# Fitting a minibinder to a Pseudomonas nuclease domain-containing protein

A strand edge needs backbone hydrogen bonds, while nonpolar side chains need cover from water. This site on a Pseudomonas nuclease domain-containing protein presents both, with charged groups close by. The starting 70-residue minibinder meets it with a strand and two helices.

The structures and outcomes described here are computed predictions, plausible but untested by experiment.

Target sequence: MTVEACYQVRCPASDQPAHRGFQSLSRERYLDIVVTLDSPSTKRFLVFDAKYRSARASVLDAMESAHIYHDSLQWKGIKPDVSLLLIPRADKVTALISPTYHADYGVGAWQISAESEGEALGIELKRILSAIPIAAAPAPTIAIGTAK

Starting binder: QRAYVEIFVTLKPKSEEELNEALDFIGPLTDFWAFAKMYQEANNGGGFFLDAEEIAEVIERKLRAYLRRR

In silico complex, binder last:
């Protein structure tokens, strides 16, 4: 099983070769944050886009990016399981930050806080990815690397 | 070319416990990136932003520290 966190990654246009398995169904796009999981039995593709938006109207405007990414991006032939904005605390966006909304529609928002130090996001990643079996697959290995 | 430095952190967990530990590392790392990105957006035109290369160096140090603990 391979879990990869990608920070800034190019998704080539639909008429160009894929880049590290990433491709757009339309024009070339640059992703902000991606988490992929690749195993013999399943592939998961999560997209996050950090936006400095705290007012309801501004968050709703930024949701256009989440919808576009959810609909137009591919990784190894699959579309994103979820496409979420990462936003600071924002007013009156309760529906968008609901886990039920994320599960039903595959888009939404997630509020991050400097005080949480990312612990809450780690819990959310585990929740989204928790259904993935690991046992009895091809012998797993720990591989460690960076890309630049 | 330097406008889109790409950073890939690749982990290969062997169990559900190792997967959870990997996600516990990725969560704070992603949070760090997101705040740096938001700070840069909020202060566009200010002189003291981390650029993608500086952020990548911080991520490399965090990854090395994580790997040494294991």

Each mutant is built on the best design so far and compared with it. Substitutions are always in the binder, and the residues they touch are the target's.

## F8P and L19F

The binder's strand residue Phe8 lies against Glu4, Cys6, Val9 and Arg20, and Leu19, in its first helix, against Met1 and Ile134. Would F8P with L19F hurt how it sticks?

Result: No, likely no real effect, so the starting design stays. Pro8 only grazes the target, while Phe19 reaches Met1, Val3, Leu37 and Leu129. Loss and gain may cancel.

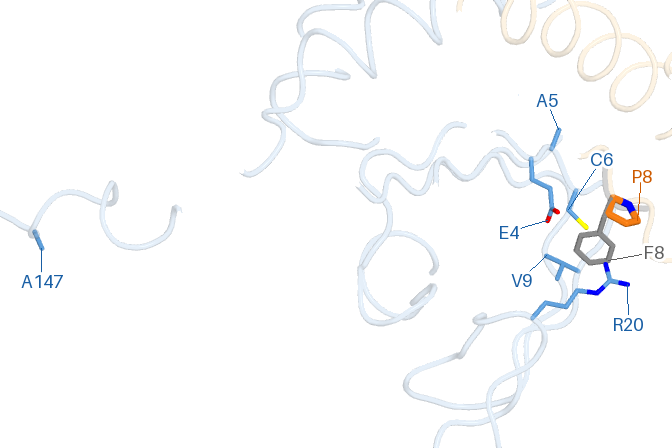
F8P near target Glu4, Cys6, Val9 and Arg20, with the old side chain gray, the new one orange and target residues blue. Here and below, any dashes link polar atoms that lie close in one sampled model; the description keeps to bonds found in a majority of the models.

## I7K and W33V

Binder Ile7 pairs backbones with Tyr7 and rests against it. Trp33, in the first helix, touches Tyr7, Gln8 and Ile33 and hydrogen-bonds to Asp32. Would I7K with W33V make the binder better?

Result: Probably, yes, and both carry forward. Lys7 keeps the backbone pairing, and Val33 still touches Tyr7 and Ile33. The smaller side chain may ease crowding, though neither substitution is tested alone.

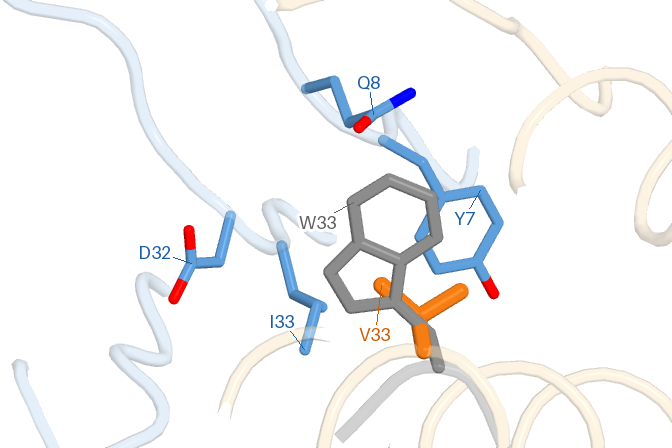
W33V beside target Tyr7, Gln8, Asp32 and Ile33.

## L19H, K37L and I59E

Binder Leu19 now touches Met1 and Leu37, Lys37 meets Gln8 and Asp32, and Ile59, in the second helix, leans on Tyr7. Is this mutant worse at binding?

Result: Yes, it is predicted to be far worse. The model cannot place it reliably. Putting polar groups at nonpolar contacts while removing a lysine beside an acid is plausibly costly.

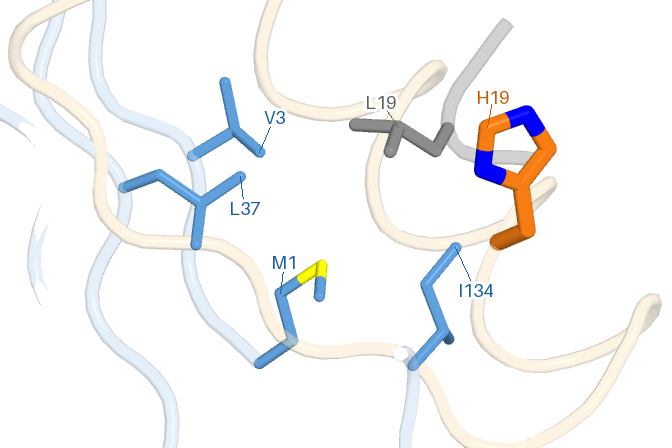
L19H, overlaid on the earlier pose, near target Met1, Val3, Leu37 and Ile134.

## K7R and I59F

Binder Lys7 pairs with the backbone of Tyr7, a residue Ile59 also touches. What is the verdict on K7R with I59F: help, hindrance or neither?

Result: A large hindrance, by prediction. Both new side chains touch Tyr7, but the hydrogen bonds from binder Val5 and Lys37 to Gln8 disappear. Extra bulk may disturb this corner.

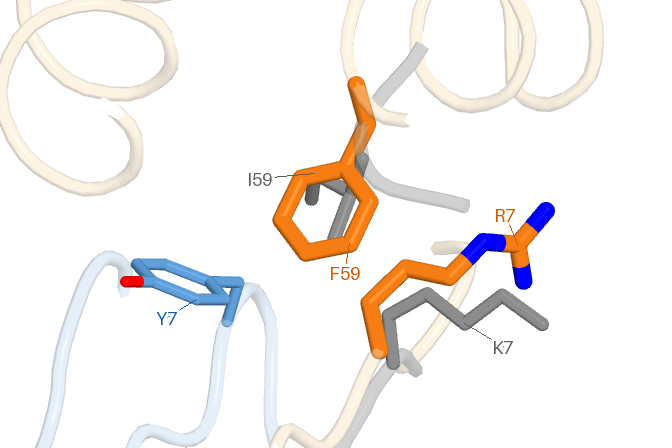
K7R and I59F around target Tyr7.

## P13V, T30I and M38F

Binder Pro13 ends the strand against Met1 and Val3. In the first helix, Thr30 hydrogen-bonds to Tyr7 and touches Ile33 and Leu121, while Met38 contacts Lys51, Tyr52, Ile87, Pro88 and Ile112. Would these substitutions hurt binding?

Result: No, they should help, actually, and all three carry forward. Val13, with the backbone NH that proline lacks, pairs with Met1. Ile30 gives up the hydrogen bond but reaches Phe48, and Phe38 adds Ala50 and Leu86. Longer strand pairing and fuller nonpolar burial may each contribute.

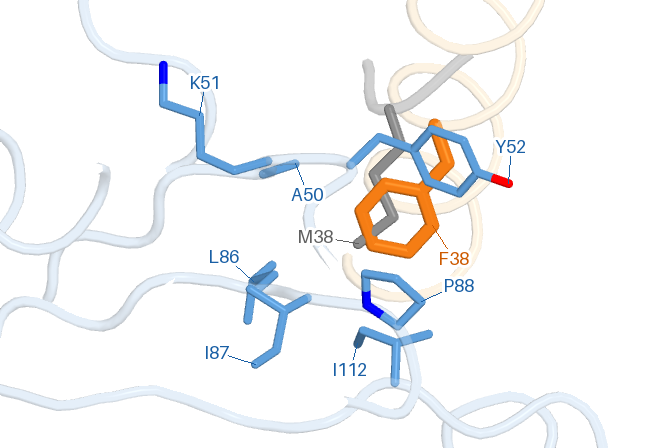
M38F among target Ala50, Tyr52, Leu86, Pro88 and Ile112.

## F8P and D31V

Binder Phe8 still covers Glu4, Cys6, Val9 and Arg20, and Asp31, in the first helix, sits by Glu117 and Gly118. Would F8P with D31V improve the binder?

Result: Probably not; it looks much worse. Pro8 keeps only Glu4 and Cys6. Val31 reaches Ile112, Glu115 and Leu121, while binder Ala34 and Phe38 lose Ile112. These shifts do not clearly explain so large a drop.

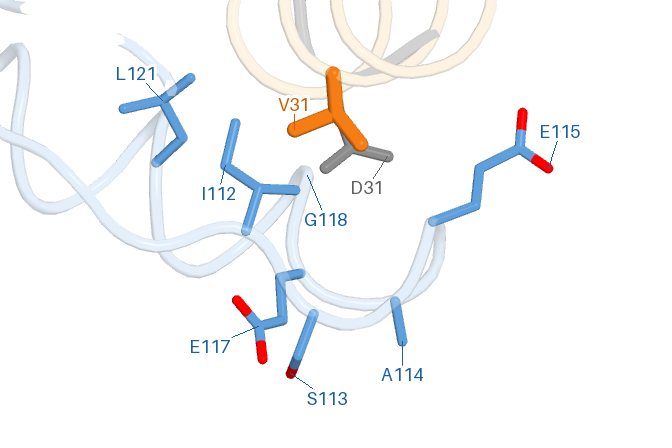
D31V near target Ile112, Glu117, Gly118 and Leu121.

## F35Y and A52M

Binder Phe35, in the first helix, lies along Ile112, Ser113 and Ala114, and Ala52, in the second, touches Tyr7. Does this mutant bind less well?

Result: Yes, it is predicted to be worse. Tyr35 hydrogen-bonds to the Ala114 backbone and Met52 reaches Gln8, but binder Ile55 loses Tyr7 and Ile26 loses Leu125. The larger side chains may shift the helices.

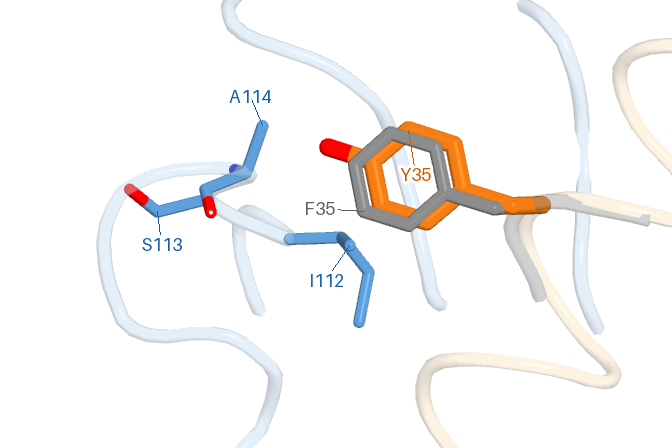
F35Y beside target Ile112, Ser113 and Ala114.

## L23F, I30L and A34Y

Along the binder's first helix, Leu23 touches Leu125, Lys126 and Leu129; Ile30 touches Ile33, Phe48 and Leu121; and Ala34 touches Leu86 and Ile112. Do these substitutions help, hinder or do neither?

Result: They are expected to hinder greatly. Phe23 adds Leu37, Leu30 keeps the same partners, and Tyr34 spreads to Ala50, Ile87 and Pro88. Despite the extra contacts, the rings may overfill this face.

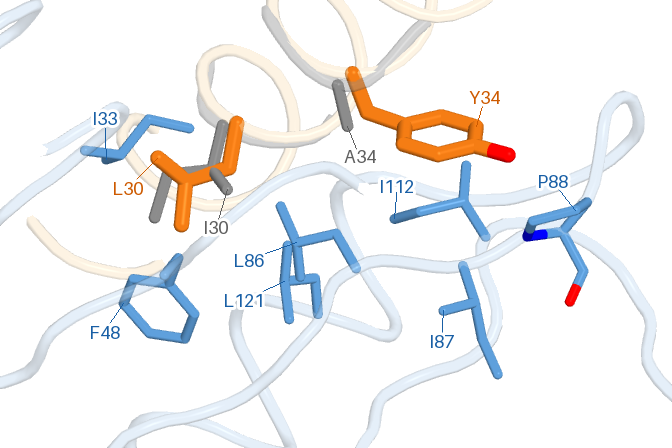
A34Y and I30L near target Phe48, Leu86, Ile112 and Leu121.

## D31V and A52N

Binder Asp31 borders Glu117 and Gly118, and Ala52 rests on Tyr7. Would D31V with A52N weaken binding?

Result: No, likely no real effect. Val31 again reaches Ile112 and Leu121, and Asn52 hydrogen-bonds to Tyr7 and Gln8. Losing the salt bridge from binder Lys37 to Asp32 may offset these gains.

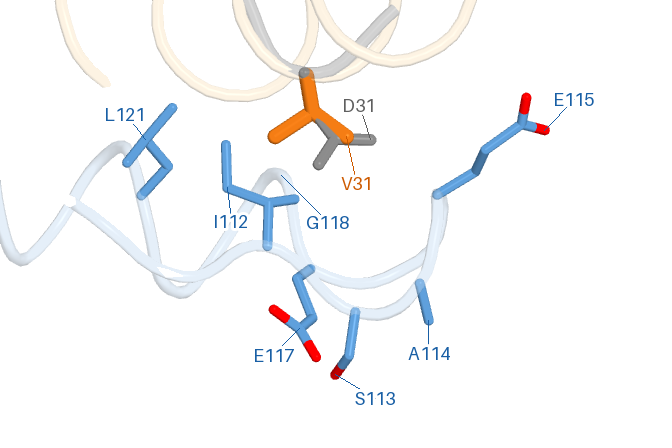
D31V beside target Ile112, Glu115, Gly118 and Leu121.

## F8P, L19F and F35L

Binder Phe8 spans Glu4, Cys6, Val9 and Arg20, Leu19 meets Val3 and Leu37, and Phe35 covers Ile112 through Ala114. Would these substitutions make a better binder?

Result: Probably not; it looks unchanged. Pro8 loses Val9 and Arg20 and Leu35 loses Ser113, while Phe19 adds Met1 and Leu129. Evidently the model can do without the rings at 8 and 35 in this combination.

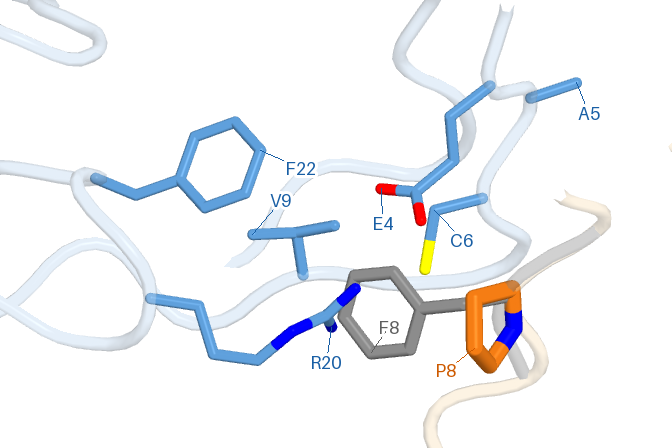
F8P near target Glu4, Cys6, Val9 and Arg20.

## L19F, D31V and E41Q

Binder Leu19 contacts Val3 and Leu37, and Asp31 contacts Glu117 and Gly118. Farther along that helix, Glu41 hydrogen-bonds to the Tyr52 backbone. Is this mutant a worse binder?

Result: No, it is predicted to be equivalent. Phe19 and Val31 broaden their contacts, and Gln41 also bonds to the Ala50 backbone. Binder Ala34 and Phe38 lose Ile112, however, so contact may simply be redistributed.

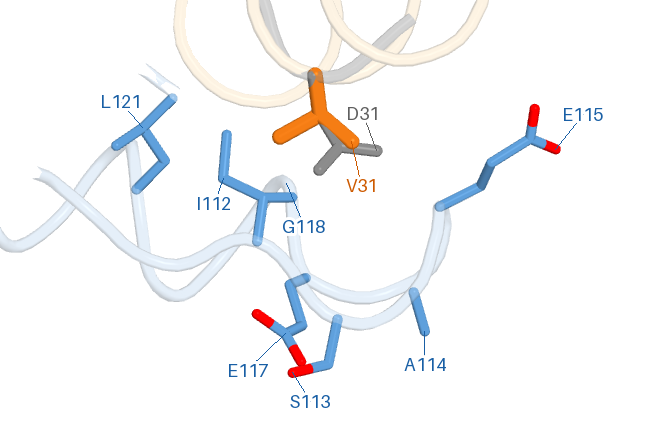
D31V among target Ile112, Glu115, Glu117 and Leu121.

## D31V and E41Q

Here binder Leu19 stays, and only Asp31, by Glu117 and Gly118, and Glu41, by Tyr52, change. Is the pair a help, a hindrance or neither?

Result: Neither, really, in the model. Val31 and Gln41 make the same contacts as in the previous mutant, suggesting that L19F matters little there.

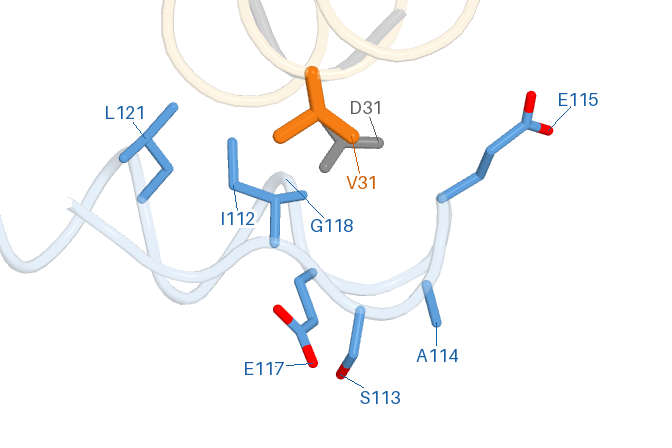
D31V with target Ile112, Gly118 and Leu121 nearby.

## A34V and I55A

Binder Ala34 faces Leu86 and Ile112, and Ile55, in the second helix, touches Tyr7. Would A34V with I55A hurt the binder's hold?

Result: Yes, it is predicted to hurt badly. Val34 trades Ile112 for Ala50, Ala55 makes no lasting contact, and binder Val5 loses its hydrogen bond to Gln8. Crowding at 34, a gap at 55, or both could be responsible.

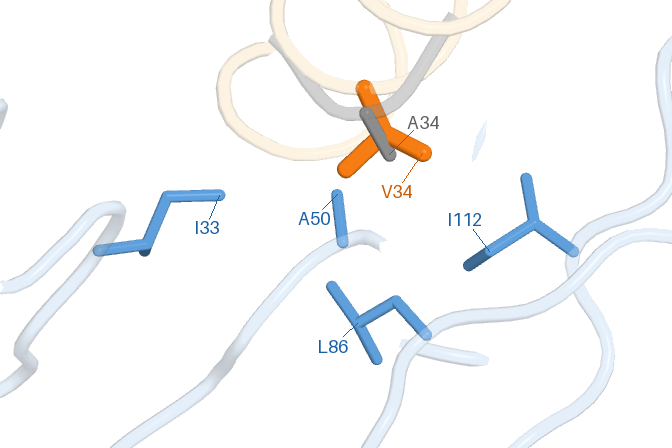
A34V near target Ile33, Ala50, Leu86 and Ile112.

## L19F, P28S and D31V

In the binder's first helix, Leu19 touches Val3 and Leu37, Pro28 touches Gly118, and Asp31 touches Glu117 and Gly118. Would this set improve the binder?

Result: Probably not; it looks about the same. Ser28 only brushes Gly118, and Phe19 and Val31 repeat their earlier contacts. Since D31V, like F8P, can be tolerated, their earlier joint drop probably depends on the combination.

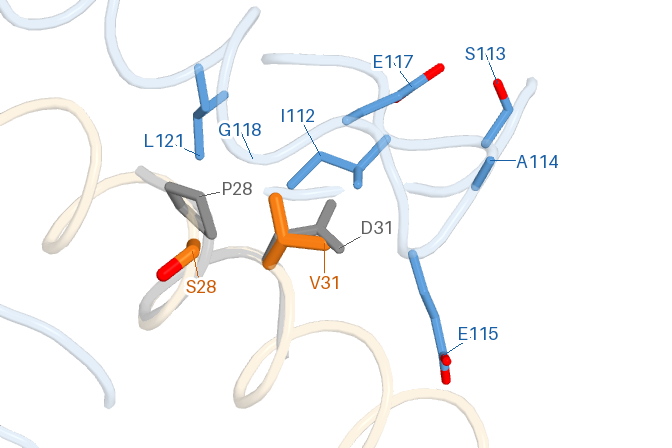
D31V and P28S near target Ile112, Glu117, Gly118 and Leu121.

## I55L and I59Y

Binder Ile55 and Ile59 both press on Tyr7. Is the I55L, I59Y mutant worse at binding?

Result: Yes, far worse by prediction. Tyr59 touches Tyr7, but Leu55 and binder Ala52 no longer do, and the hydrogen bond from binder Val5 to Gln8 goes too. Side-chain shape probably matters here as well as nonpolar character.

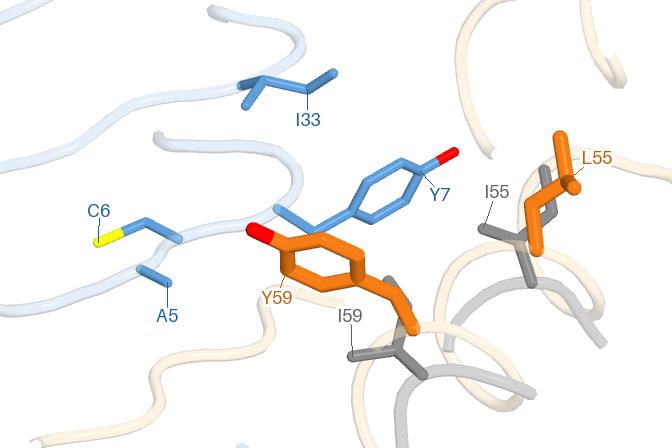
I59Y and I55L near target Ala5, Cys6, Tyr7 and Ile33.

## K7H, I30L and D31L

Binder Lys7 pairs with and rests on Tyr7; Ile30 meets Ile33, Phe48 and Leu121; and Asp31 adjoins Glu117 and Gly118. Do these substitutions help, hinder or do neither?

Result: The prediction is a large hindrance. His7 keeps only the backbone pairing, Leu30 swaps Leu121 for Leu125, and Leu31 meets Ile112, Ser116 and Leu121. Both mutants with I30L fare badly, hinting that isoleucine fits better, though other substitutions cloud the comparison.

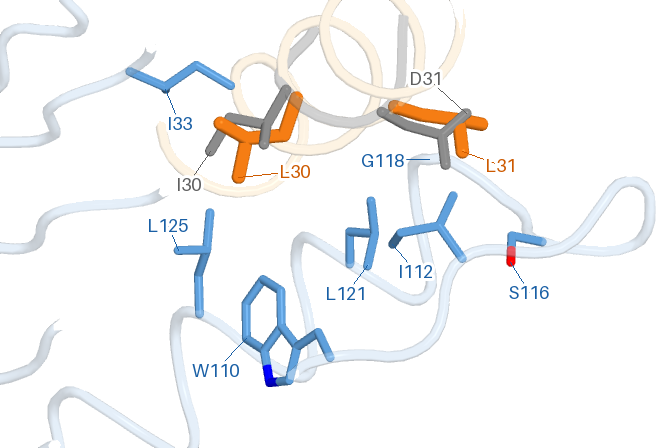
I30L and D31L near target Ile33, Ile112, Leu121 and Leu125.

## What this target wants

The best design overall carries I7K, W33V, P13V, T30I and M38F. It is predicted to bind better than the start, with a confidently modelled interface.

Final binder: QRAYVEKFVTLKVKSEEELNEALDFIGPLIDFVAFAKFYQEANNGGGFFLDAEEIAEVIERKLRAYLRRR

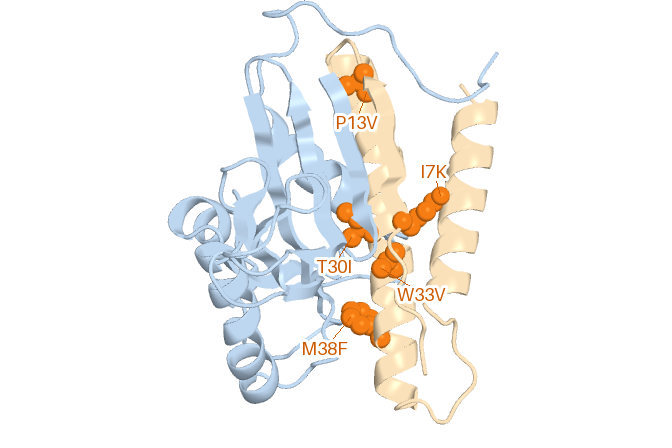
The final complex, with the target pale blue, the binder pale orange and side chains that differ from the start as orange spheres.

The predictions favor a binder strand whose positions 7, 9, 11 and 13 pair backbones with target Tyr7, Ala5, Val3 and Met1, with valine rather than proline at 13.

On the first helix, they favor nonpolar side chains of the right size: Ile30 against target Phe48 and Leu121, a modest Val33, a small Ala34, and aromatic Phe38 among target Tyr52, Leu86 and Pro88. Binder Asp24 and Lys37 supply salt bridges to target Lys126 and Asp32. On the second helix, Ile55 and Ile59 are best kept against target Tyr7.

Phe19, Ser28, Val31 and Gln41 can be tolerated, without predicted gain. The predictions argue against enlarging position 34, leucine at 30, arginine or histidine at 7, and replacing Ile55 or Ile59, although each of these warnings comes from combined substitutions.